Client: Here is my target, a DUF2004 domain-containing protein: MATEHDYFGVVGDYWSEMIEYADQRVEVVLETEDDDVPIPALDAAAALVSELEFADDEVRNAFVGQLDSGSSPAVKFLTVLLDPESEVAEEVEEAIGRDSGDRQIDALRSMTLVRVDLRPELFGDGEAFAEFEYALAPDETDERLIATIDVGRDVVDARFEG

And my starting minibinder: SNFTKEELQEIMDILLPMLIPVLRPMAQTVEEMKKAEAEGDEEAEERLSKILARLKAIKSFLVKALAETKKQQ

A model of the two together, with the target as the first chain:
């Protein structure tokens, strides 16, 4: 028997929605095929979507915190994206619409959140309840910085894909 | 585990709904702290920081309890 949720509909069917705020268009997708996800876990995912702008800001804060480690996914992402020899260097620089005096922070704040994947059945320790996928100049670049968020909305992992 | 699968599900059905009423006030408290900082209201910022710390402790307890319960399933 398939689970039906007030916000997501029939769980196991395709669900996605475009959420707009702060000049961003974010594709939010429910990525579960598990038909026995507890309703309260789905409620927690829906609540995350309703508070997406706040959650987005908290994830960017977590990436800023990674700048202290030279091997972190945030630093690796920025090393590639801020390379002045890149074919898209001008486009990336145009996407960085801030000048706070810290170019790495400005770049992280200027990223676009392009996609959020929700997996509400993954509410255990260290599990990826949600993934937030970021790009810098997304029309021009394929590199992504991805945060893994647990059910308590803490960032528990990050990775660079490029 | 000393709990049946039905008992474990019952525990999760109690714990999971408790997250939302904690997470939402946490978000609101952070936004109020940002406002207090921007206005230079150090007394409000300190008070809100203490509230946030208590909410974070409750959230951490719930997340750990959920994880332990789920592991036994």
């Amino acid at each position: 028997m398939a689970t039906e949720h007030d916000y997501f509909g029939v769980v196991g069917d395709y669900w996605s929605e475009m959420i707009e705020y702060a000049d961003q268009r974010v594709e939010v997708v429910l990525e579960t095929e598990d038909d026995d996800v507890p309703i309260p876990a789905l409620d927690a995912a829906a609540a995350l979507v309703s508070e997406l702008e706040f959650a987005d800001d908290e994830v960017r804060n977590a990436f800023v915190g990674q700048l202290d480690s030279g091997s972190s996914p945030a630093v690796k992402f920025l090393t590639v994206l801020l390379d002045p020899e890149s074919e898209v260097a001008e486009e990336v620089e145009e996407a960085i619409g801030r000048d706070s005096g810290d170019r790495q922070i400005d770049a992280l704040r200027s990223m676009t959140l392009v996609r959020v994947d929700l997996r509400p059945e993954l509410f255990g320790d260290g599990e990826a309840f949600a993934e937030f996928e970021y790009a810098l100049a997304p029309d021009e670049t394929d590199e992504r910085l991805i945060a893994t968020i647990d059910v308590g909305r803490d960032v528990v992992d990050a990775r660079f894909e490029g | 585990s000393n709990f049946t699968k039905e008992e474990l599900q019952e525990i999760m059905d109690i714990l999971l709904p408790m997250l939302i009423p904690v997470l939402r006030p946490m978000a609101q408290t952070v936004e109020e702290m940002k406002k207090a900082e921007a206005e230079g209201d150090e007394e409000a910022e300190e008070r809100l920081s203490k509230i946030l710390a208590r909410l974070k402790a409750i959230k951490s307890f719930l997340v750990k309890a959920l994880a332990e319960t789920k592991k036994q399933q």

Where do they meet?

Consultant: The binder's first helix lies across target Pro40, Ala44, Phe123, Val151 and Phe54. Its second faces target loops bearing acidic Asp125, Glu127 and Asp154. Every structure and outcome here is computed, not measured.

Client: Take Leu16Lys + Leu23Phe + Ala67Pro + Lys70Tyr. Leu16 touches target Pro38, Pro40, Ala41 and Phe123; Leu23, Gly152 and Arg153; Ala67, Asp125; Lys70, Glu121, Phe123 and Glu127. Does this undermine the starting design?

Consultant: Yes, severely: no reliable complex is predicted. Burying a charge, putting proline in a helix and losing a salt bridge could each contribute.

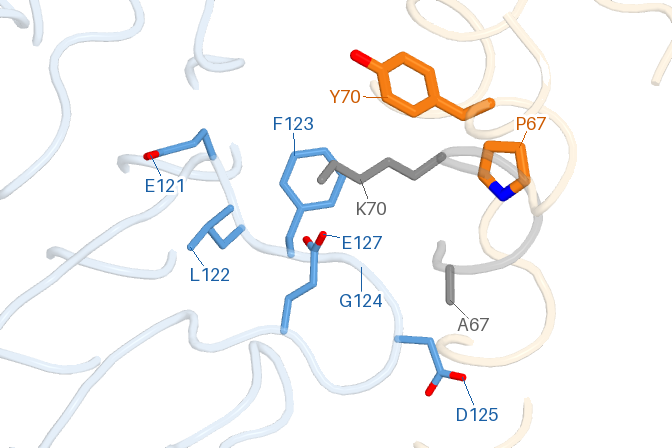
Lys70Tyr and Ala67Pro overlaid on the earlier pose near target Phe123, Asp125 and Glu127, with old side chains gray, new ones orange and target residues blue. Here and below, any dashes link polar atoms that lie close in one sampled model; the text counts only contacts that most of the models share.

Client: Is binding diminished by Leu16Gly alone, at that same Pro40 and Phe123 patch?

Consultant: Yes, the prediction falls sharply, leaving no credible pose. Glycine probably empties a hydrophobic contact and loosens the helix.

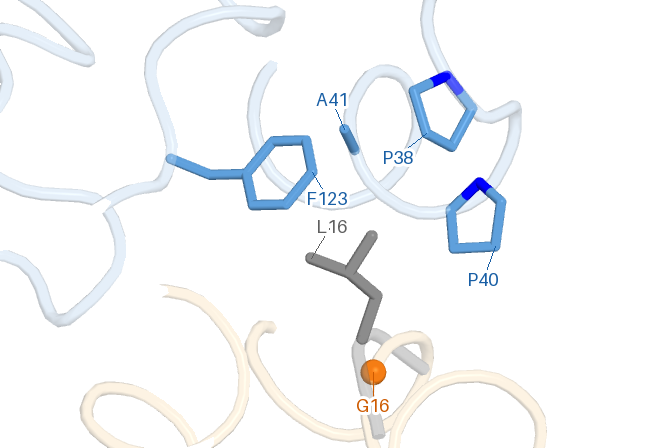
Leu16Gly overlaid on the earlier pose beside target Pro40 and Phe123.

Client: Pro17 rests on target Pro40. What is your estimate for Pro17Arg?

Consultant: It likely improves binding, and we keep it. Arg17 still meets Pro40. Binder Asp13 gains Pro40 and Leu66 gains Phe123, though some other packing goes. With no new salt bridge, relieving a proline's strain on the helix is a plausible explanation.

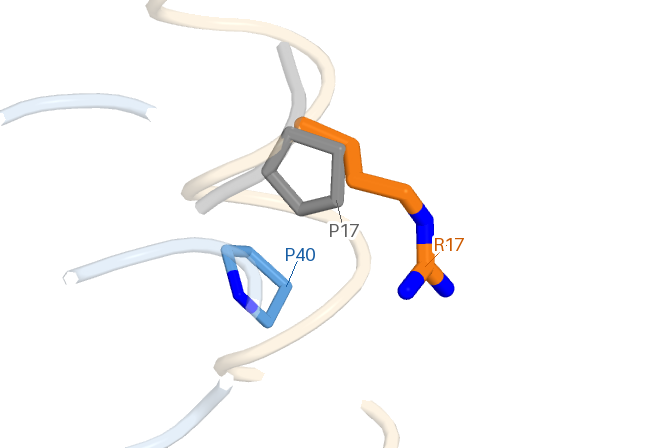
Pro17Arg beside target Pro40.

Client: Next, Asp13Gln + Leu16Val + Lys34Ala + Val63Leu. Asp13 touches target Pro40; Leu16, Pro40, Ala41 and Phe123; Lys34, Asp57; Val63, Asp125 and Val151. Does this undermine the best design so far?

Consultant: Yes, the predictions say it does. Val16 no longer reaches Ala41, the Asp57 salt bridge disappears, and Leu63 trades Val151 for Gly152. Thinner packing or the lost charge pair may be responsible.

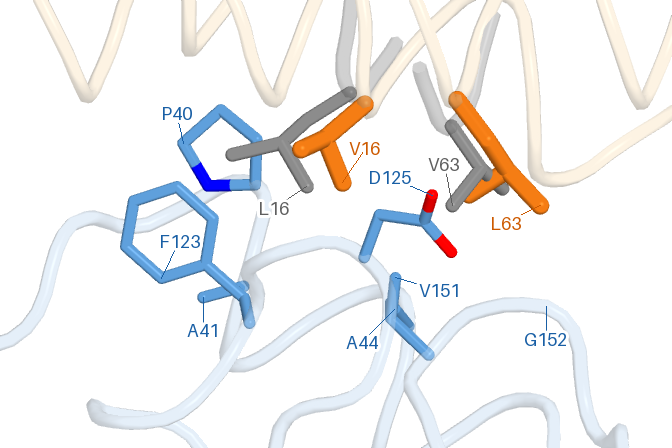
Leu16Val and Val63Leu near target Ala41, Phe123 and Val151.

Client: Is binding diminished with Asp13Ile + Ile20Val + Leu23Glu + Glu31Tyr? Asp13 meets target Pro40; Ile20, Asp43 and Ala44; Leu23, Gly152 and Arg153; Glu31, Phe54.

Consultant: Yes, greatly; the model finds no dependable arrangement. Glu23 might be unwelcome on so acidic a target, but no replacement is isolated.

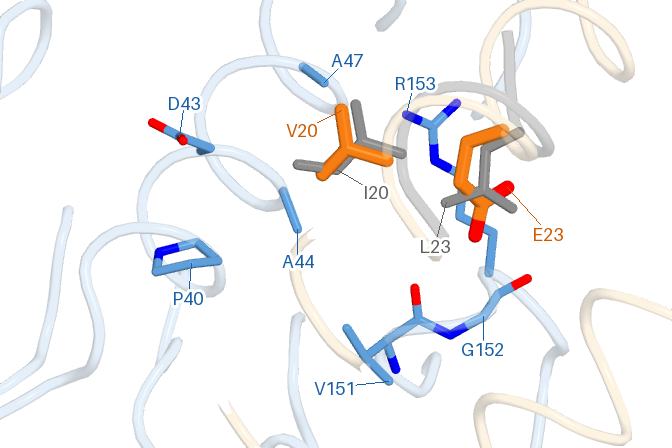
Leu23Glu and Ile20Val near target Ala44 and Arg153.

Client: Estimate the effect of Gln9Lys + Leu16Phe + Leu19Ala + Lys70Ile. Gln9 grazes target Pro38, Leu16 covers the Pro40 patch, Leu19 touches Val151, and Lys70 pairs with Glu127.

Consultant: It likely impairs binding badly, with no convincing complex. Phenylalanine may crowd its patch, while alanine offers less surface and isoleucine cannot form a salt bridge.

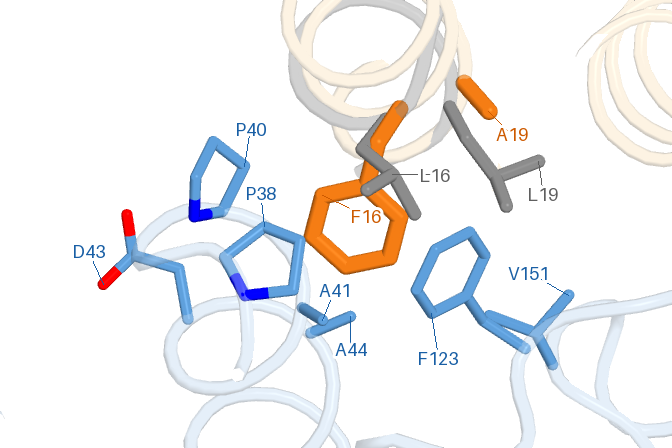
Leu16Phe and Leu19Ala overlaid on the earlier pose near target Pro40, Phe123 and Val151.

Client: Consider Ile20Val + Leu23Gln + Ala27Ile + Leu52Tyr. Ile20 touches target Asp43 and Ala44; Leu23, Gly152 and Arg153; Ala27, Phe54; Leu52, nothing steadily. Does this undercut what already works?

Consultant: No, it is predicted to build on it, and all four carry forward. Val20 sits on target Ala44 and Ala47. Gln23 hydrogen-bonds to Arg153 and the Val151 backbone, Ile27 contacts Glu51 and Phe54, and Tyr52 stays off the interface. An amide plausibly suits that loop's polar groups better than leucine, though the credit belongs to the set.

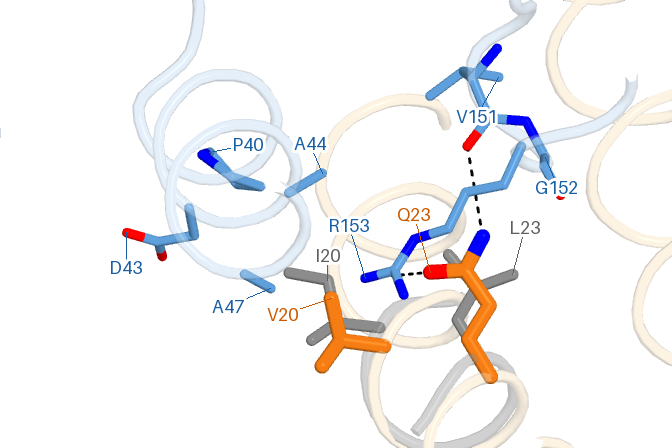
Leu23Gln and Ile20Val near target Ala44, Ala47, Val151 and Arg153.

Client: Ile27 now lies against target Glu51 and Phe54. Does Ile27Phe diminish binding?

Consultant: Yes, a large drop is predicted. The ring keeps Phe54 but loses Glu51, and binder Gln23 loses its hydrogen bond to Arg153. The extra bulk may shift the helix.

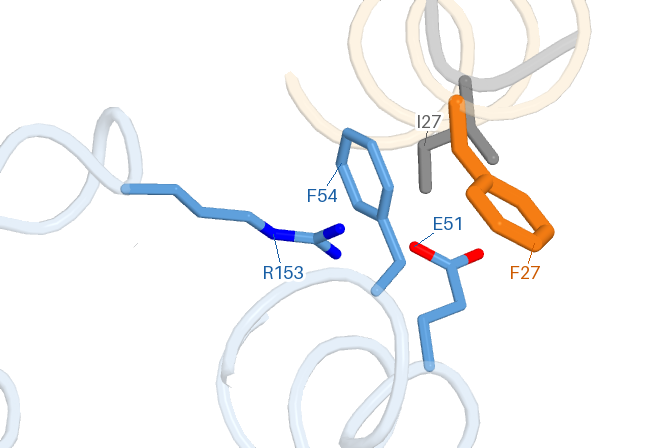
Ile27Phe near target Glu51, Phe54 and Arg153.

Client: How would you rate Gln23Arg + Arg24Trp + Glu31Leu + Ala67Ser? Gln23 bonds to target Val151 and Arg153, Arg24 pairs with Glu51, Glu31 has no steady partner, and Ala67 touches Asp125.

Consultant: It likely impairs binding. Arg23 gains a salt bridge to target Glu58 but sits near positive Arg153, and Trp24 loses Glu51. Those costs seem to outweigh Leu31 reaching Phe54 and Ser67 bonding to the Asp125 backbone.

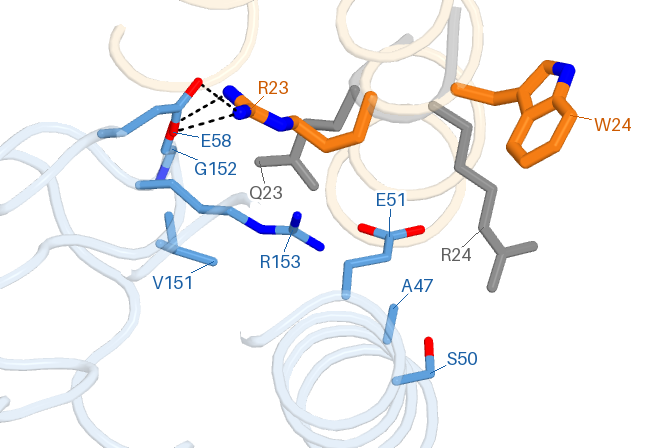
Gln23Arg and Arg24Trp near target Glu51, Glu58 and Arg153.

Client: Lys64 has no lasting target contact. Does Lys64Gln undermine the best design so far?

Consultant: No, it keeps pace in the predictions, presumably because glutamine also stays clear of the target. We retain lysine.

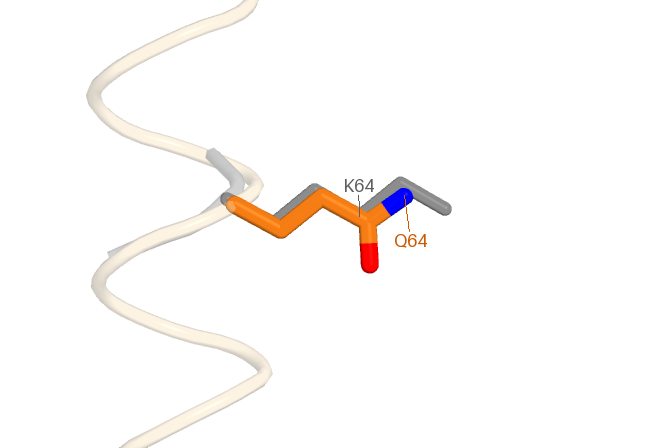
Lys64Gln, with no target residue close enough to draw.

Client: Asp13 leans on target Pro40. Is binding diminished by Asp13Ser?

Consultant: Yes, predicted binding is weaker. Serine only brushes Pro38 and Pro40, perhaps being too short to pack, and the bond from binder Gln23 to Arg153 also goes.

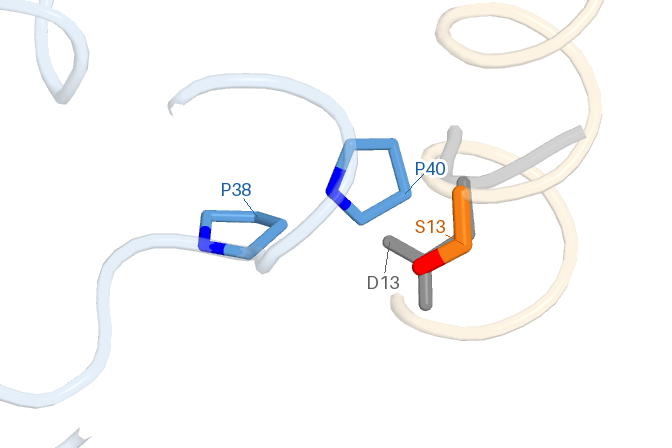
Asp13Ser beside target Pro38 and Pro40.

Client: Give me an estimate for Leu19Ile + Arg24Met + Glu31Trp + Leu66Ile. Leu19 touches target Val151; Arg24, Glu51; Glu31, nothing steadily; Leu66, Phe123.

Consultant: It likely impairs binding. Ile66 keeps Phe123, but Ile19 only skims Val151, Met24 cannot form the salt bridge, and Trp31 finds no partner. Looser packing and the missing charge are reasonable suspects.

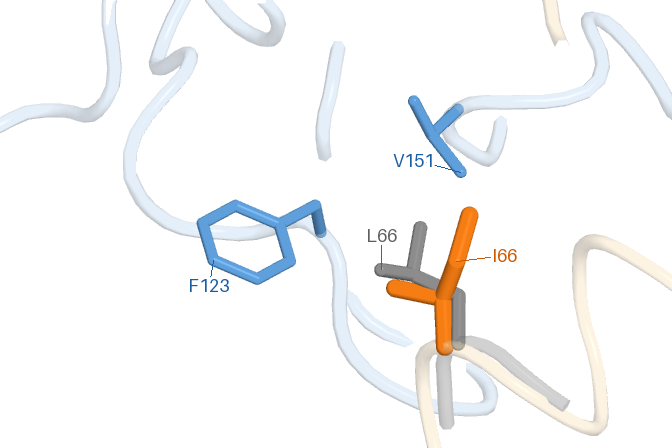
Leu66Ile near target Phe123 and Val151.

Client: Does Glu31Pro, at a position without steady target contact, undermine the design?

Consultant: Yes, heavily, by prediction. Pro31 has no partner either, yet binder Gln23 loses its Arg153 bond. Proline probably distorts the helix carrying the contacts.

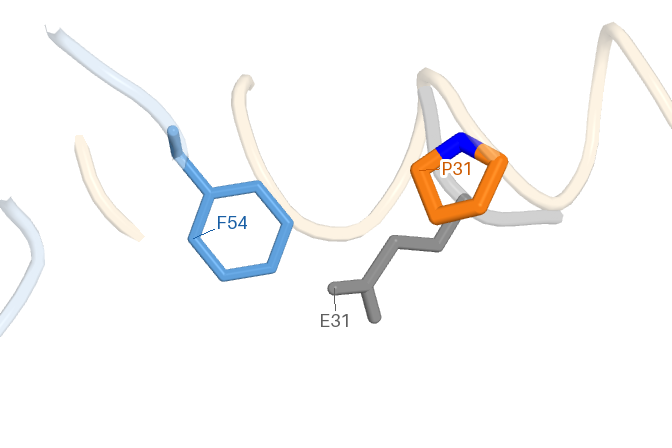
Glu31Pro near target Phe54.

Client: Is binding diminished with Met12Leu + Leu19Trp + Glu31Val + Val63Arg? Met12 touches target Phe123; Leu19, Val151; Glu31, nothing steadily; Val63 grazes Asp150, Val151 and Gly152.

Consultant: Yes, drastically; no trustworthy pose is computed. Tryptophan and arginine may be too large to fit around Val151.

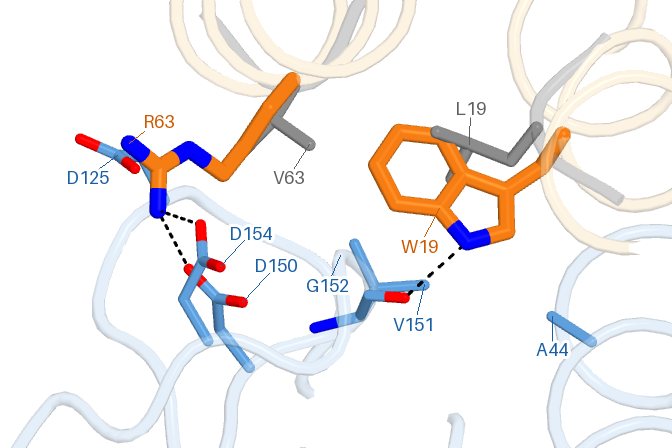
Val63Arg and Leu19Trp near target Asp150, Val151 and Gly152.

Client: What do you expect from Met12Ile, where methionine meets target Phe123?

Consultant: It likely maintains binding. Isoleucine covers the same ring, suggesting that either hydrophobic side chain serves. Methionine stays.

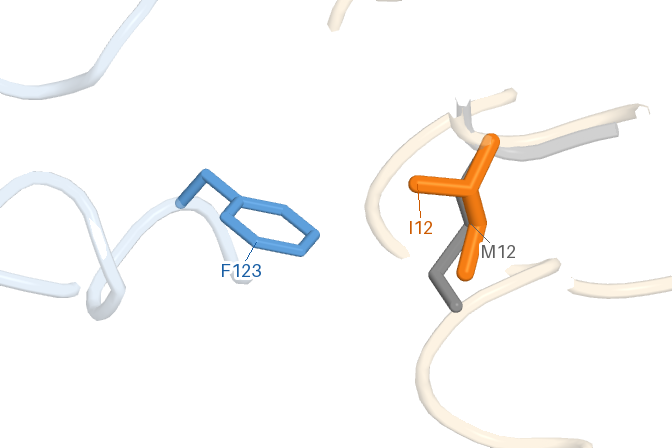
Met12Ile beside target Phe123.

Client: Try Leu16Tyr + Lys59Glu + Ala67Asp + Lys71Glu. Leu16 covers the target's Pro40 patch, Lys59 bonds to Gly152 and Asp154, Ala67 touches Asp125, and Lys71 grazes it. Does this undermine the best design so far?

Consultant: Yes, profoundly: the model cannot place it with confidence. The new acids would face acidic target loops and probably be repelled, and tyrosine may crowd the patch.

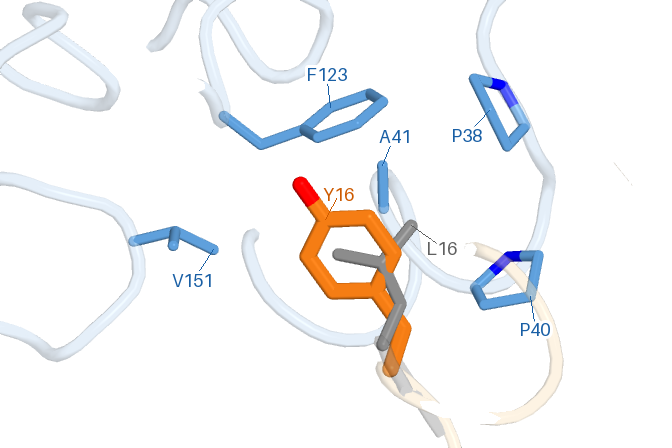
Leu16Tyr overlaid on the earlier pose near target Pro40, Ala41 and Phe123.

Client: Which design comes out best overall?

Consultant: The one carrying Pro17Arg + Ile20Val + Leu23Gln + Ala27Ile + Leu52Tyr, predicted to bind far better than the start, with a confidently modelled interface: SNFTKEELQEIMDILLRMLVPVQRPMIQTVEEMKKAEAEGDEEAEERLSKIYARLKAIKSFLVKALAETKKQQ

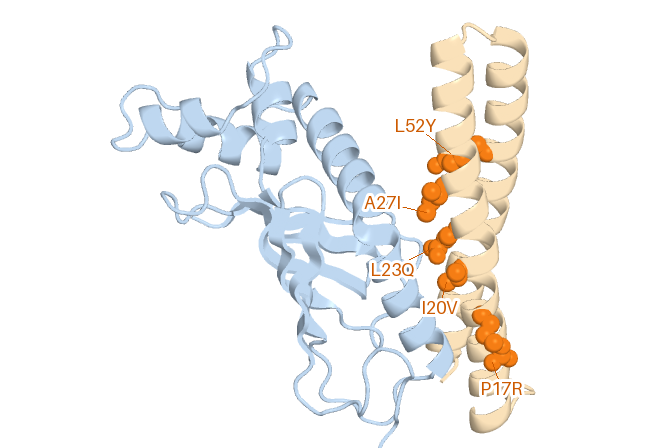
The final complex, target pale blue and binder pale orange, with side chains that differ from the start as orange spheres.

Client: So what does this target want?

Consultant: The predictions favor moderately sized hydrophobic side chains along the first helix: methionine or isoleucine at 12 against target Phe123, Leu16 across Pro40 and Phe123, Leu19 on Val151, Val20 over Ala44 and Ala47, and Ile27 on Phe54. Binder Asp13 and Arg17 pack on Pro40, and Leu66 adds cover on Phe123.

Around that core, they favor neutral Gln23 bonding to the target's Val151 backbone and Arg153, and positive charges facing target acids: Arg24 to Glu51, Lys59 to Asp154, and Lys70 to Glu127. Most of these preferences rest on grouped replacements, so they are less certain individually.

Single replacements argue against glycine at 16, serine at 13, phenylalanine at 27, and proline at 17 or 31 in the helix. The grouped ones also caution against bulky rings at 16 or 19, a charge at 23, and acids facing the target's acidic loops.